Reading a nanobody interface on bS18-alanine N-acetyltransferase, one variant at a time

The target is [ribosomal protein bS18]-alanine N-acetyltransferase from Idiomarinaceae.

Target sequence: MITLREALVTDASALHQLEQQSFSYDQIGMRSFRRLLKSPSAYCLLALNGEQLAGYAIVLHRQNSQYWRLYSMAISENCRGQGIGQQLLRHILRKAQEERKSGVRLEVKCDNQAAVRLYHRHGFEVTELLPNYYEDGSDGYKMQLSFDTAAVC

Starting nanobody, numbered sequentially along the chain: QVQLQESGGGLVQAGGSLRLSCAASGRFIEILLSGWYRQAPGKERELVATITSGGKTAYADSVRGRFTIARDNAKNTVYLQMNSLNPEDTAVYYCNALVLFDDGVTFNLYWGQGTQVTVSS

Predicted structure:
């Protein structure tokens, strides 16, 4: 059973371990995790399978921005294929609407086809090609979902 | 595979107009992002205009107000209307498109072969 909750500073070690297992480059360090978890401009959401960390997402709220930025999302290898990324994303979109944001934007590696498909299915559009965006020289897409002002979801 | 075919280039006098077309063919569901780029001799390829799947557009400063990008989803074609052309617009124009394949899971970027635009003074 997957449950979602907001991260606490005491979760930093578990988040850092999953980050290290999930990424070769552009990793969030332990000091940065602690800073993000204390920051009023960051929102970190955990997915738990029982007591085990199954995934997380980190959202940044830039000063003077109407858009949330989905900064990082990672799913434990053991828990892939169970819709955890979808649950995290849907929760983030709902919270952004409750906070009356105009939408959510993100960057994603072009070769991460599963993530690109997930975002596209949830209404994100590709808005920009990002050549050589990542430390390993790989390309990215910039994607954005804008909420309608006339709609309530 | 997906192929992009540009057309509509040619020679035009300064102040004139041209309309470029980029027709996409092959097995795909949707064009997610498309754009026009240009490359003058001895220069790097530069962005001219883009259009998203939802129809949002963006333009380079050098062409804003003179060029218009549009798409016709029924024909899988992206257009670049170029007005008030000047000799500095002389270049090979390339289209690209990021598409979703008919397998519903694969996203790939494709480029056209280019079409020459020459603006005489």
């Amino acid at each position: 059973m997957i449950t979602l909750r907001e991260a606490l500073v005491t979760d930093a070690s578990a988040l850092h371990q999953l980050e290290q297992q999930s990424f070769s480059y552009d990793q969030i360090g332990m000091r940065s995790f602690r800073r993000l978890l204390k920051s009023p401009s960051a929102y970190c959401l955990l997915a738990l399978n029982g007591e085990q960390l199954a995934g997380y997402a980190i959202v940044l709220h830039r000063q003077n921005s109407q858009y949330w930025r989905l900064y990082s999302m990672a799913i434990s290898e053991n828990c892939r294929g169970q819709g955890i990324g979808q649950q995290l994303l849907r929760h983030i979109l709902r919270k952004a609407q409750e906070e009356r944001k105009s939408g959510v934007r993100l960057e994603v590696k072009c070769d991460n086809q599963a993530a690109v498909r997930l975002y596209h299915r949830h209404g994100f559009e590709v808005t920009e090609l990002l050549p050589n965006y990542y430390e390993d020289g790989s390309d990215g897409y910039k994607m954005q979902l804008s909420f309608d002002t006339a709609a309530v979801c | 595979q997906v192929q992009l075919q540009e057309s509509g280039g040619g020679l035009v006098q300064a102040g004139g107009s041209l309309r470029l077309s980029c027709a996409a063919s092959g097995r795909f569901i949707e064009i997610l992002l498309s754009g026009w780029y240009r490359q003058a001799p001895g220069k790097e390829r530069e962005l001219v205009a883009t259009i998203t799947s939802g129809g949002k557009t963006a333009y380079a400063d050098s062409v804003r107000g003179r060029f218009t990008i549009a798409r016709d989803n029924a024909k899988n074609t992206v257009y670049l209307q170029m007005n008030s052309l000047n000799p500095e617009d002389t270049a090979v124009y390339y289209c690209n498109a990021l598409v979703l394949f008919d397998d519903g899971v694969t996203f790939n970027l494709y480029w056209g072969q280019g079409t020459q635009v020459t603006v005489s003074s």

Every structure and every outcome below is computed, not measured.

The first variant carries G54R + L98V, and it is expected to be a weaker binder than the starting design, which remains the baseline. Position 54 is in CDR2, where the glycine's backbone hydrogen-bonds to target E125; R54 replaces that with a salt bridge to the same residue. Position 98 is in CDR3, where leucine packs against target V126 and Y141, and the smaller valine keeps only Y141. Binder residues E30 and K56 also lose their hydrogen bonds to H120 and S146. These losses may outweigh the new salt bridge, though the two changes cannot be separated.

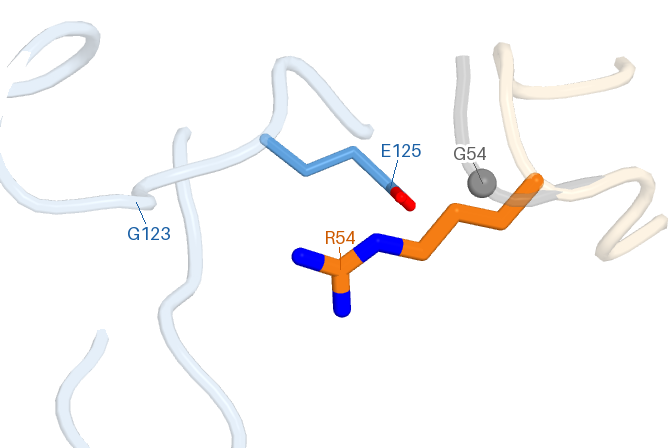
Close-up of G54R, with the old side chain in gray, the new one in orange and target residues G123 and E125 in blue. In every panel, a dashed line is a polar contact in that particular model; a bond that most other predictions lack is treated as absent in the text.

The second variant combines K56R + V105I + L109A. It is predicted to impair binding by a wide margin, so the baseline stands. In the baseline, K56 (CDR2) hydrogen-bonds to target S146, while V105 and L109 (both CDR3) pack on R117 and L129. The model finds no reliable placement for the variant, so there are no new contacts to read. One plausible weakness is L109A, which removes most of a greasy side chain facing a target leucine.

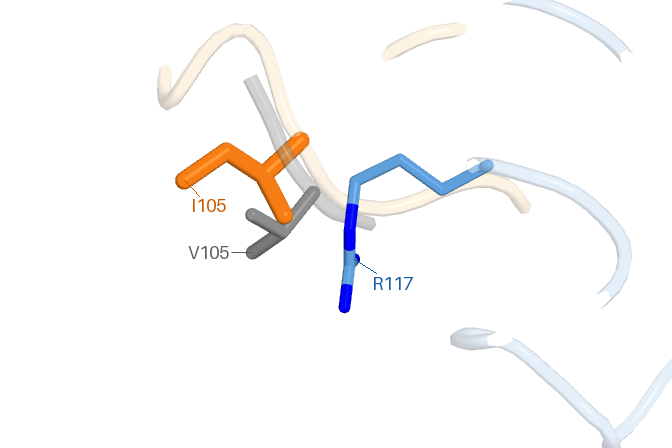
Close-up of V105I beside target residue R117.

The third variant is L33D + L98F + L100E, computed to be strongly unfavorable; the baseline is kept. L33, in CDR1, packs on target V126, T127, E128 and L129. L98 covers V126 and Y141, and L100, also in CDR3, only grazes H120. The complex is not placed with confidence. A likely contributor is D33, which would put a negative charge among hydrophobic residues and near the acidic E128.

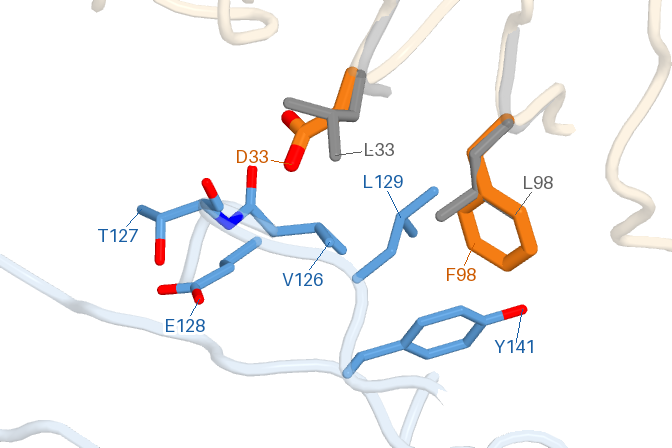
Close-up of L33D and L98F, laid onto the earlier design's pose, with target residues V126, T127, E128, L129 and Y141.

The fourth variant makes the changes L32G + L100Y and is expected to be a much weaker binder, leaving the baseline as it was. L32, in CDR1, rests against target H120, and L100 lies at the edge of the same histidine. Glycine has no side chain to offer there, which may matter, but the predicted pose is too uncertain to show what either change does.

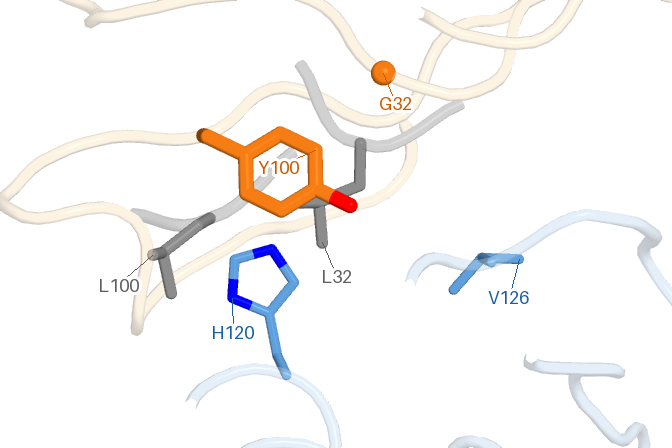
Close-up of L32G and L100Y near target residues H120 and V126.

The fifth variant is K56R + V105I. It is predicted to improve binding, and it becomes the new baseline. R56 exchanges the lysine's hydrogen bond with S146 for a salt bridge with target E125. I105 still packs on R117, and its backbone now hydrogen-bonds to that residue as well. Around them, L32 reaches V126 and S53 hydrogen-bonds to E125. Pairing arginine with an acidic residue is sound chemistry, though the gain belongs to the pair of changes. There is also a clean comparison here: the second variant was this same pair plus L109A, so L109A is what the model penalizes in that setting.

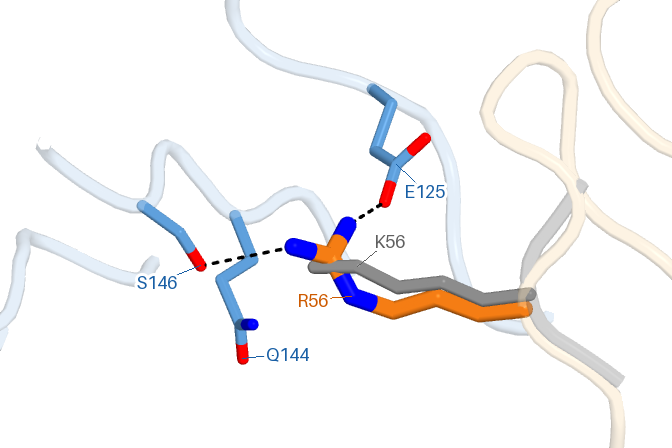
Close-up of K56R with target residues E125, Q144 and S146.

The sixth variant, L32E + L33M + G54S, is computed to be highly unfavorable, and the baseline does not move. On paper its contacts look respectable. E32 hydrogen-bonds to target H120 and to the backbone of V126, M33 keeps all four of leucine's partners, and S54 adds a side-chain hydrogen bond to E125. Elsewhere, I105 loses its backbone hydrogen bond to R117, and F107 (CDR3) no longer packs on Q113 or R117. Those losses may contribute, but the contacts do not fully explain so large a drop.

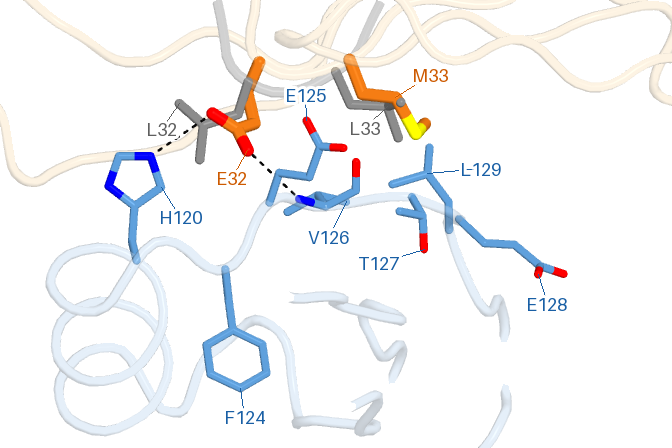
Close-up of L32E and L33M, with target residues including H120, V126, E128 and L129.

The seventh variant brings in G54R + G104A + N108E. It is expected to be a stronger binder and takes over as the baseline. R54's side chain hydrogen-bonds to the backbone of target G123 and packs on E125. In CDR3, A104 makes a backbone hydrogen bond to R117, a residue that G104 only skirted. E108, like N108, has no steady target contact. I105 now also packs on H120 and R121, and F107 on V126, while E30 and L32 let go of H120. The broader CDR3 contact probably helps, but no single change can claim the result.

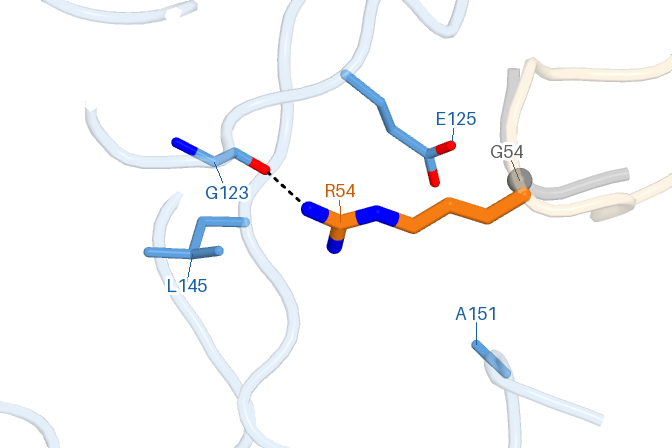
Close-up of G54R, with target residues including G123 and E125.

The eighth variant is L32M + S53R + R54P, and it is predicted to impair binding severely; the baseline holds. R53 forms a salt bridge with target E125, but P54 loses the hydrogen bond to G123's backbone, R56 loses its own salt bridge with E125, and T52 (CDR2) drops its hydrogen bond to that glutamate. M32 remains a marginal contact. The new charge pair seems to replace existing interactions instead of adding to them.

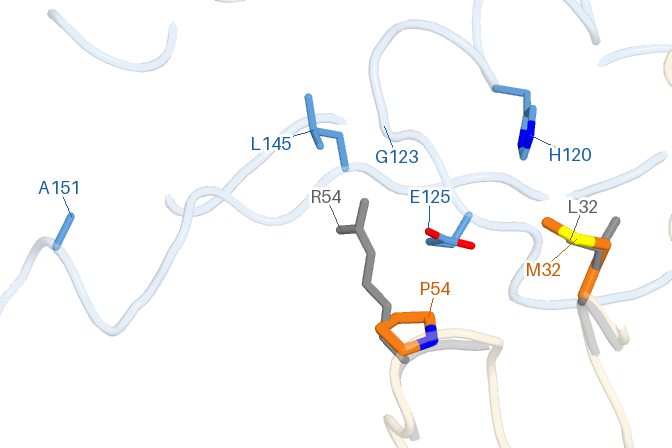
Close-up of L32M and R54P, with target residues including H120, G123 and E125.

The ninth variant, with L98V + D102P, is expected to be a far weaker binder, so the baseline is retained. V98 holds Y141 but gives up V126. Position 102, in CDR3, has no steady target contact before or after. Nevertheless, I105 stops packing on H120 and R121, while T106 picks up Q113. Proline is rigid and may disturb the loop, but valine's smaller size could also contribute.

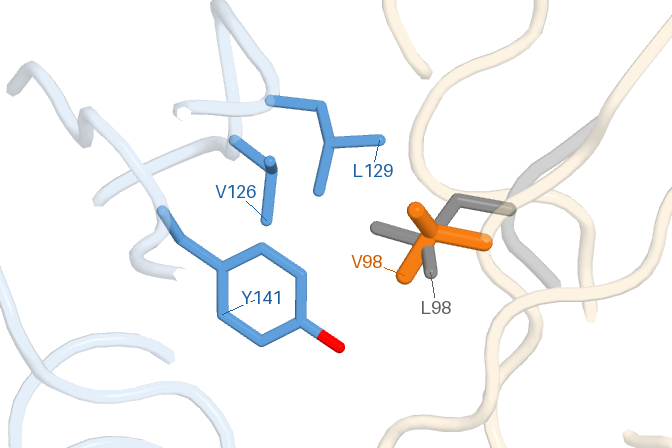
Close-up of L98V with target residues V126, L129 and Y141.

The tenth variant, S53D + L98F + F107W, is computed to be very unfavorable and does not displace the baseline. S53 sits beside target E125, so an aspartate there sets two negative charges near each other. L98 and F107 both pack on V126 and Y141, and F107 also covers V116 and H120; each receives a bulkier ring system. The model cannot place this complex reliably, so which change does the damage is unknown.

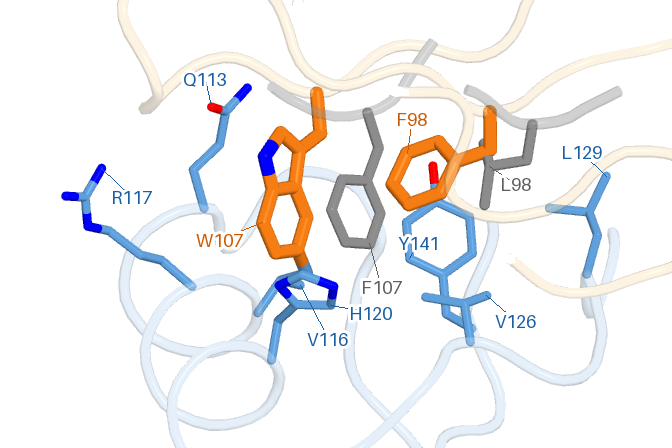
Close-up of L98F and F107W, with target residues including V116, H120, V126 and Y141.

The eleventh variant has L32K + L98Y + A104R. Binding is predicted to be greatly impaired, and the baseline remains. R104 would bring a positive charge to the place where A104's backbone meets target R117, and like charges repel. Y98 adds a polar hydroxyl where leucine packs on V126 and Y141, and K32 puts a charge at a lightly touched spot. With no trustworthy pose, these are only possible reasons.

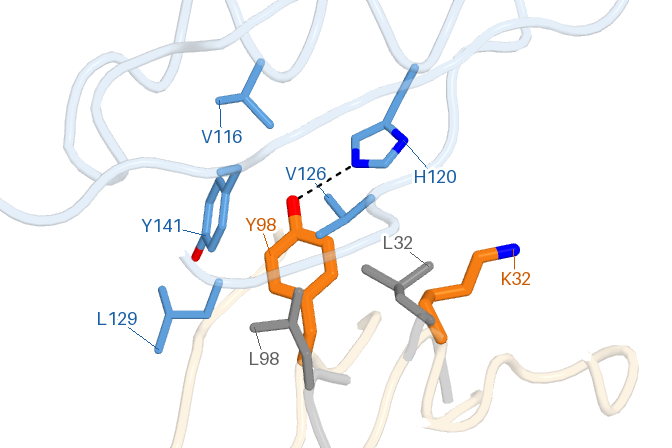
Close-up of L32K and L98Y, with target residues including H120, V126 and Y141.

The twelfth variant is L98V + L109A, expected to be a weaker binder; the baseline carries on. V98 still packs on V126 and Y141, and A109 still packs on L129, but both side chains are smaller. Y37 gains a hydrogen bond to L129's backbone, and R54 a salt bridge with E125, while L33 loses L129 and I105 loses R121. Thinner hydrophobic packing is a reasonable explanation.

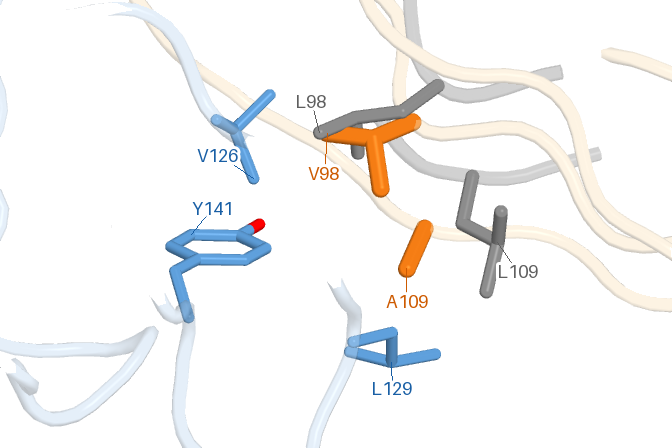
Close-up of L98V and L109A with target residues V126, L129 and Y141.

The thirteenth variant, T52V + S53T, is computed to be markedly unfavorable, and the baseline is unchanged. T52 hydrogen-bonds to target E125 and packs on both E125 and T127. Valine is close to threonine in size but has no hydroxyl, so it cannot make that hydrogen bond. This may be part of the cost, although the pose is unreliable and T53 changes at the same time.

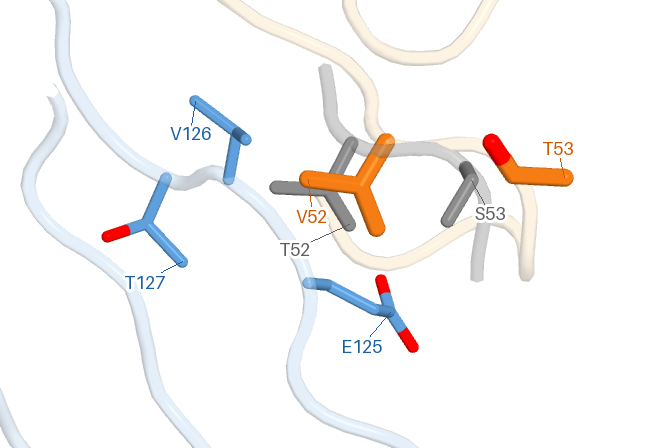
Close-up of T52V and S53T with target residues E125, V126 and T127.

The fourteenth variant joins A58S + L109A and is predicted to impair binding heavily, so the baseline stays. Position 58, in CDR2, has no steady target contact with either residue. A109 still meets L129, with less surface to offer. I105 and F107 regain backbone hydrogen bonds, to R117 and Q113, but A104 loses its own to R117, and I105 no longer packs on H120 or R121. The smaller side chain at 109 is a likely contributor.

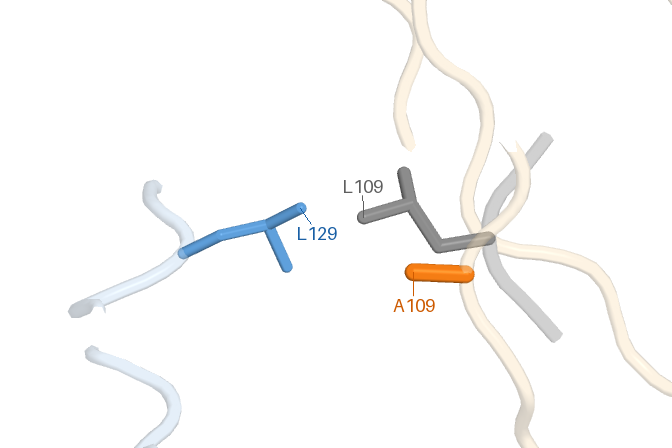
Close-up of L109A beside target residue L129.

The fifteenth variant carries I29R + A104G and is expected to be a much weaker binder; the baseline persists. Position 29, in CDR1, has no steady target contact before or after. G104 loses the backbone hydrogen bond to R117, I105 loses H120 and R121, and F107 loses V126, while L32 packs on H120 again. Glycine's flexibility may loosen this part of CDR3, but the effect of R29 cannot be separated out.

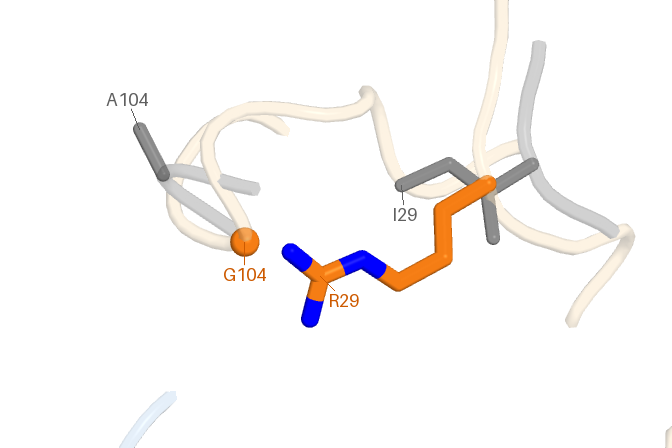
Close-up of I29R and A104G, with no target residue close enough to be drawn.

The sixteenth variant is R54E + A104T + F107V, computed to be deeply unfavorable, and the baseline survives. E54 would set a negative charge against target E125, where arginine now packs. V107 is smaller than the phenylalanine that covers V116, H120, V126 and Y141, and it has no aromatic ring. Either could hurt, but the model offers no dependable pose to decide between them.

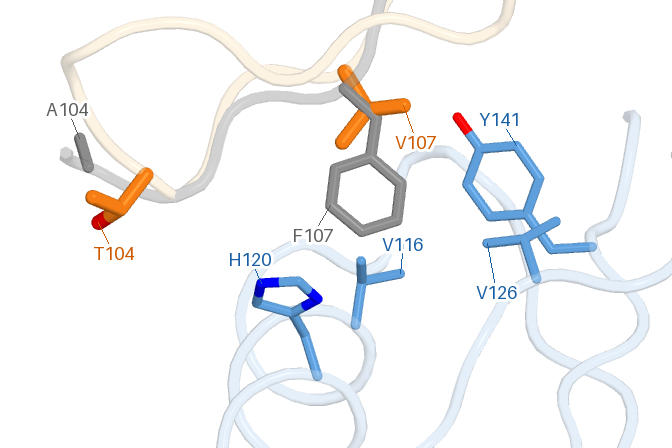
Close-up of A104T and F107V, laid onto the earlier design's pose, with target residues V116, H120, V126 and Y141.

The seventeenth variant, I29R + L98V, is predicted to impair binding by a large amount, and the baseline is kept. V98 holds Y141 without V126. R54 gains a salt bridge with E125, yet R56 loses its hydrogen bond to S146, A104 its backbone hydrogen bond to R117, and L33 its packing on L129. Weaker hydrophobic cover at 98 is one possible cause.

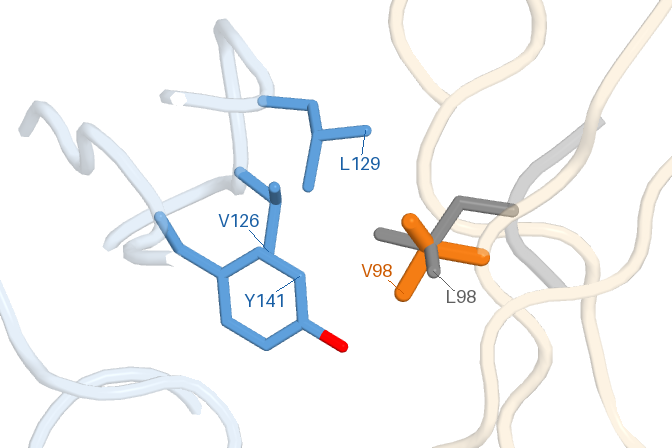
Close-up of L98V in the I29R + L98V variant, with target residues V126, L129 and Y141.

The eighteenth variant makes the changes L98N + F107Y. It is expected to be a far weaker binder, and the baseline is not replaced. Asparagine is polar where leucine packs on V126 and Y141, and tyrosine adds a hydroxyl to a ring that sits among V116, H120, V126 and Y141. Polarity in a greasy patch is a plausible problem, though no reliable pose confirms it.

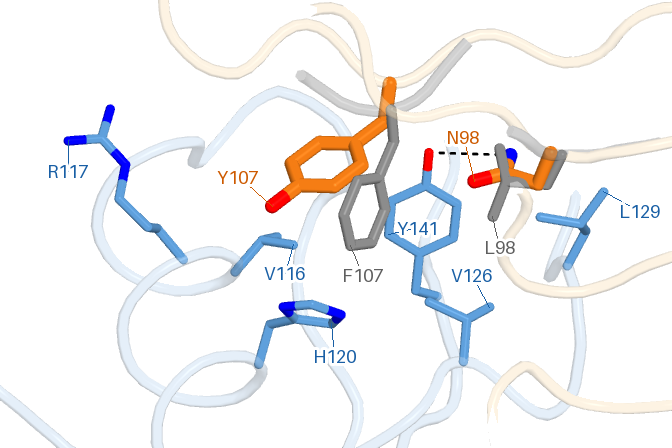
Close-up of L98N and F107Y, with target residues including V116, H120, V126 and Y141.

The overall best is therefore the seventh variant, which differs from the start by G54R, K56R, G104A, V105I and N108E and is predicted to bind far more strongly than it.

Final sequence: QVQLQESGGGLVQAGGSLRLSCAASGRFIEILLSGWYRQAPGKERELVATITSRGRTAYADSVRGRFTIARDNAKNTVYLQMNSLNPEDTAVYYCNALVLFDDAITFELYWGQGTQVTVSS

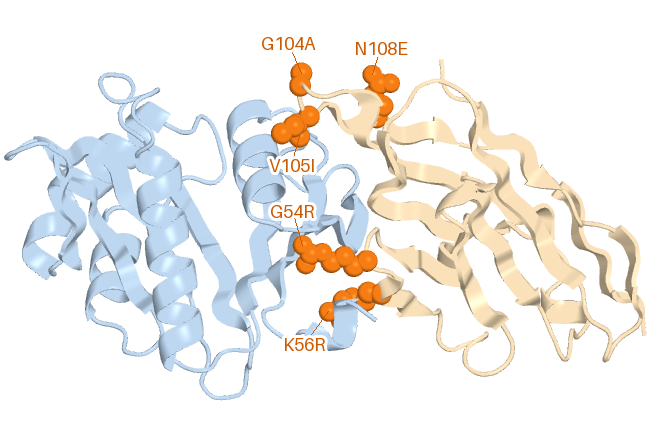
The whole final complex, with the target in pale blue, the binder in pale orange and the side chains that differ from the start as orange spheres.

What does this target want from a binder? The predictions favor a hydrophobic core of L33, L98, F107 and L109, set against V116, V126, L129 and Y141. Leucine at 109 has the clearest support, because one comparison isolates its loss. At 98, valine, phenylalanine, tyrosine and asparagine all appear only in unfavorable variants, always with other changes, so keeping leucine is prudent but not proven. The same caution applies to phenylalanine at 107. At 33, methionine kept the contacts in a variant that still fared badly, so leucine is simply the safer choice.

Beside this core, acidic E125 suits the positively charged R56 and R54, with T52 adding a hydrogen bond. An acidic residue at 53 or 54 is best avoided, and a new arginine at 53 may disrupt the contacts already there. In CDR3, the predictions favor small A104 and greasy I105 along R117, H120 and R121; glycine, threonine and arginine at 104 all occur in poor variants, again in company. Finally, a new hydrogen bond or salt bridge is not enough by itself: check what the rest of the interface gives up for it.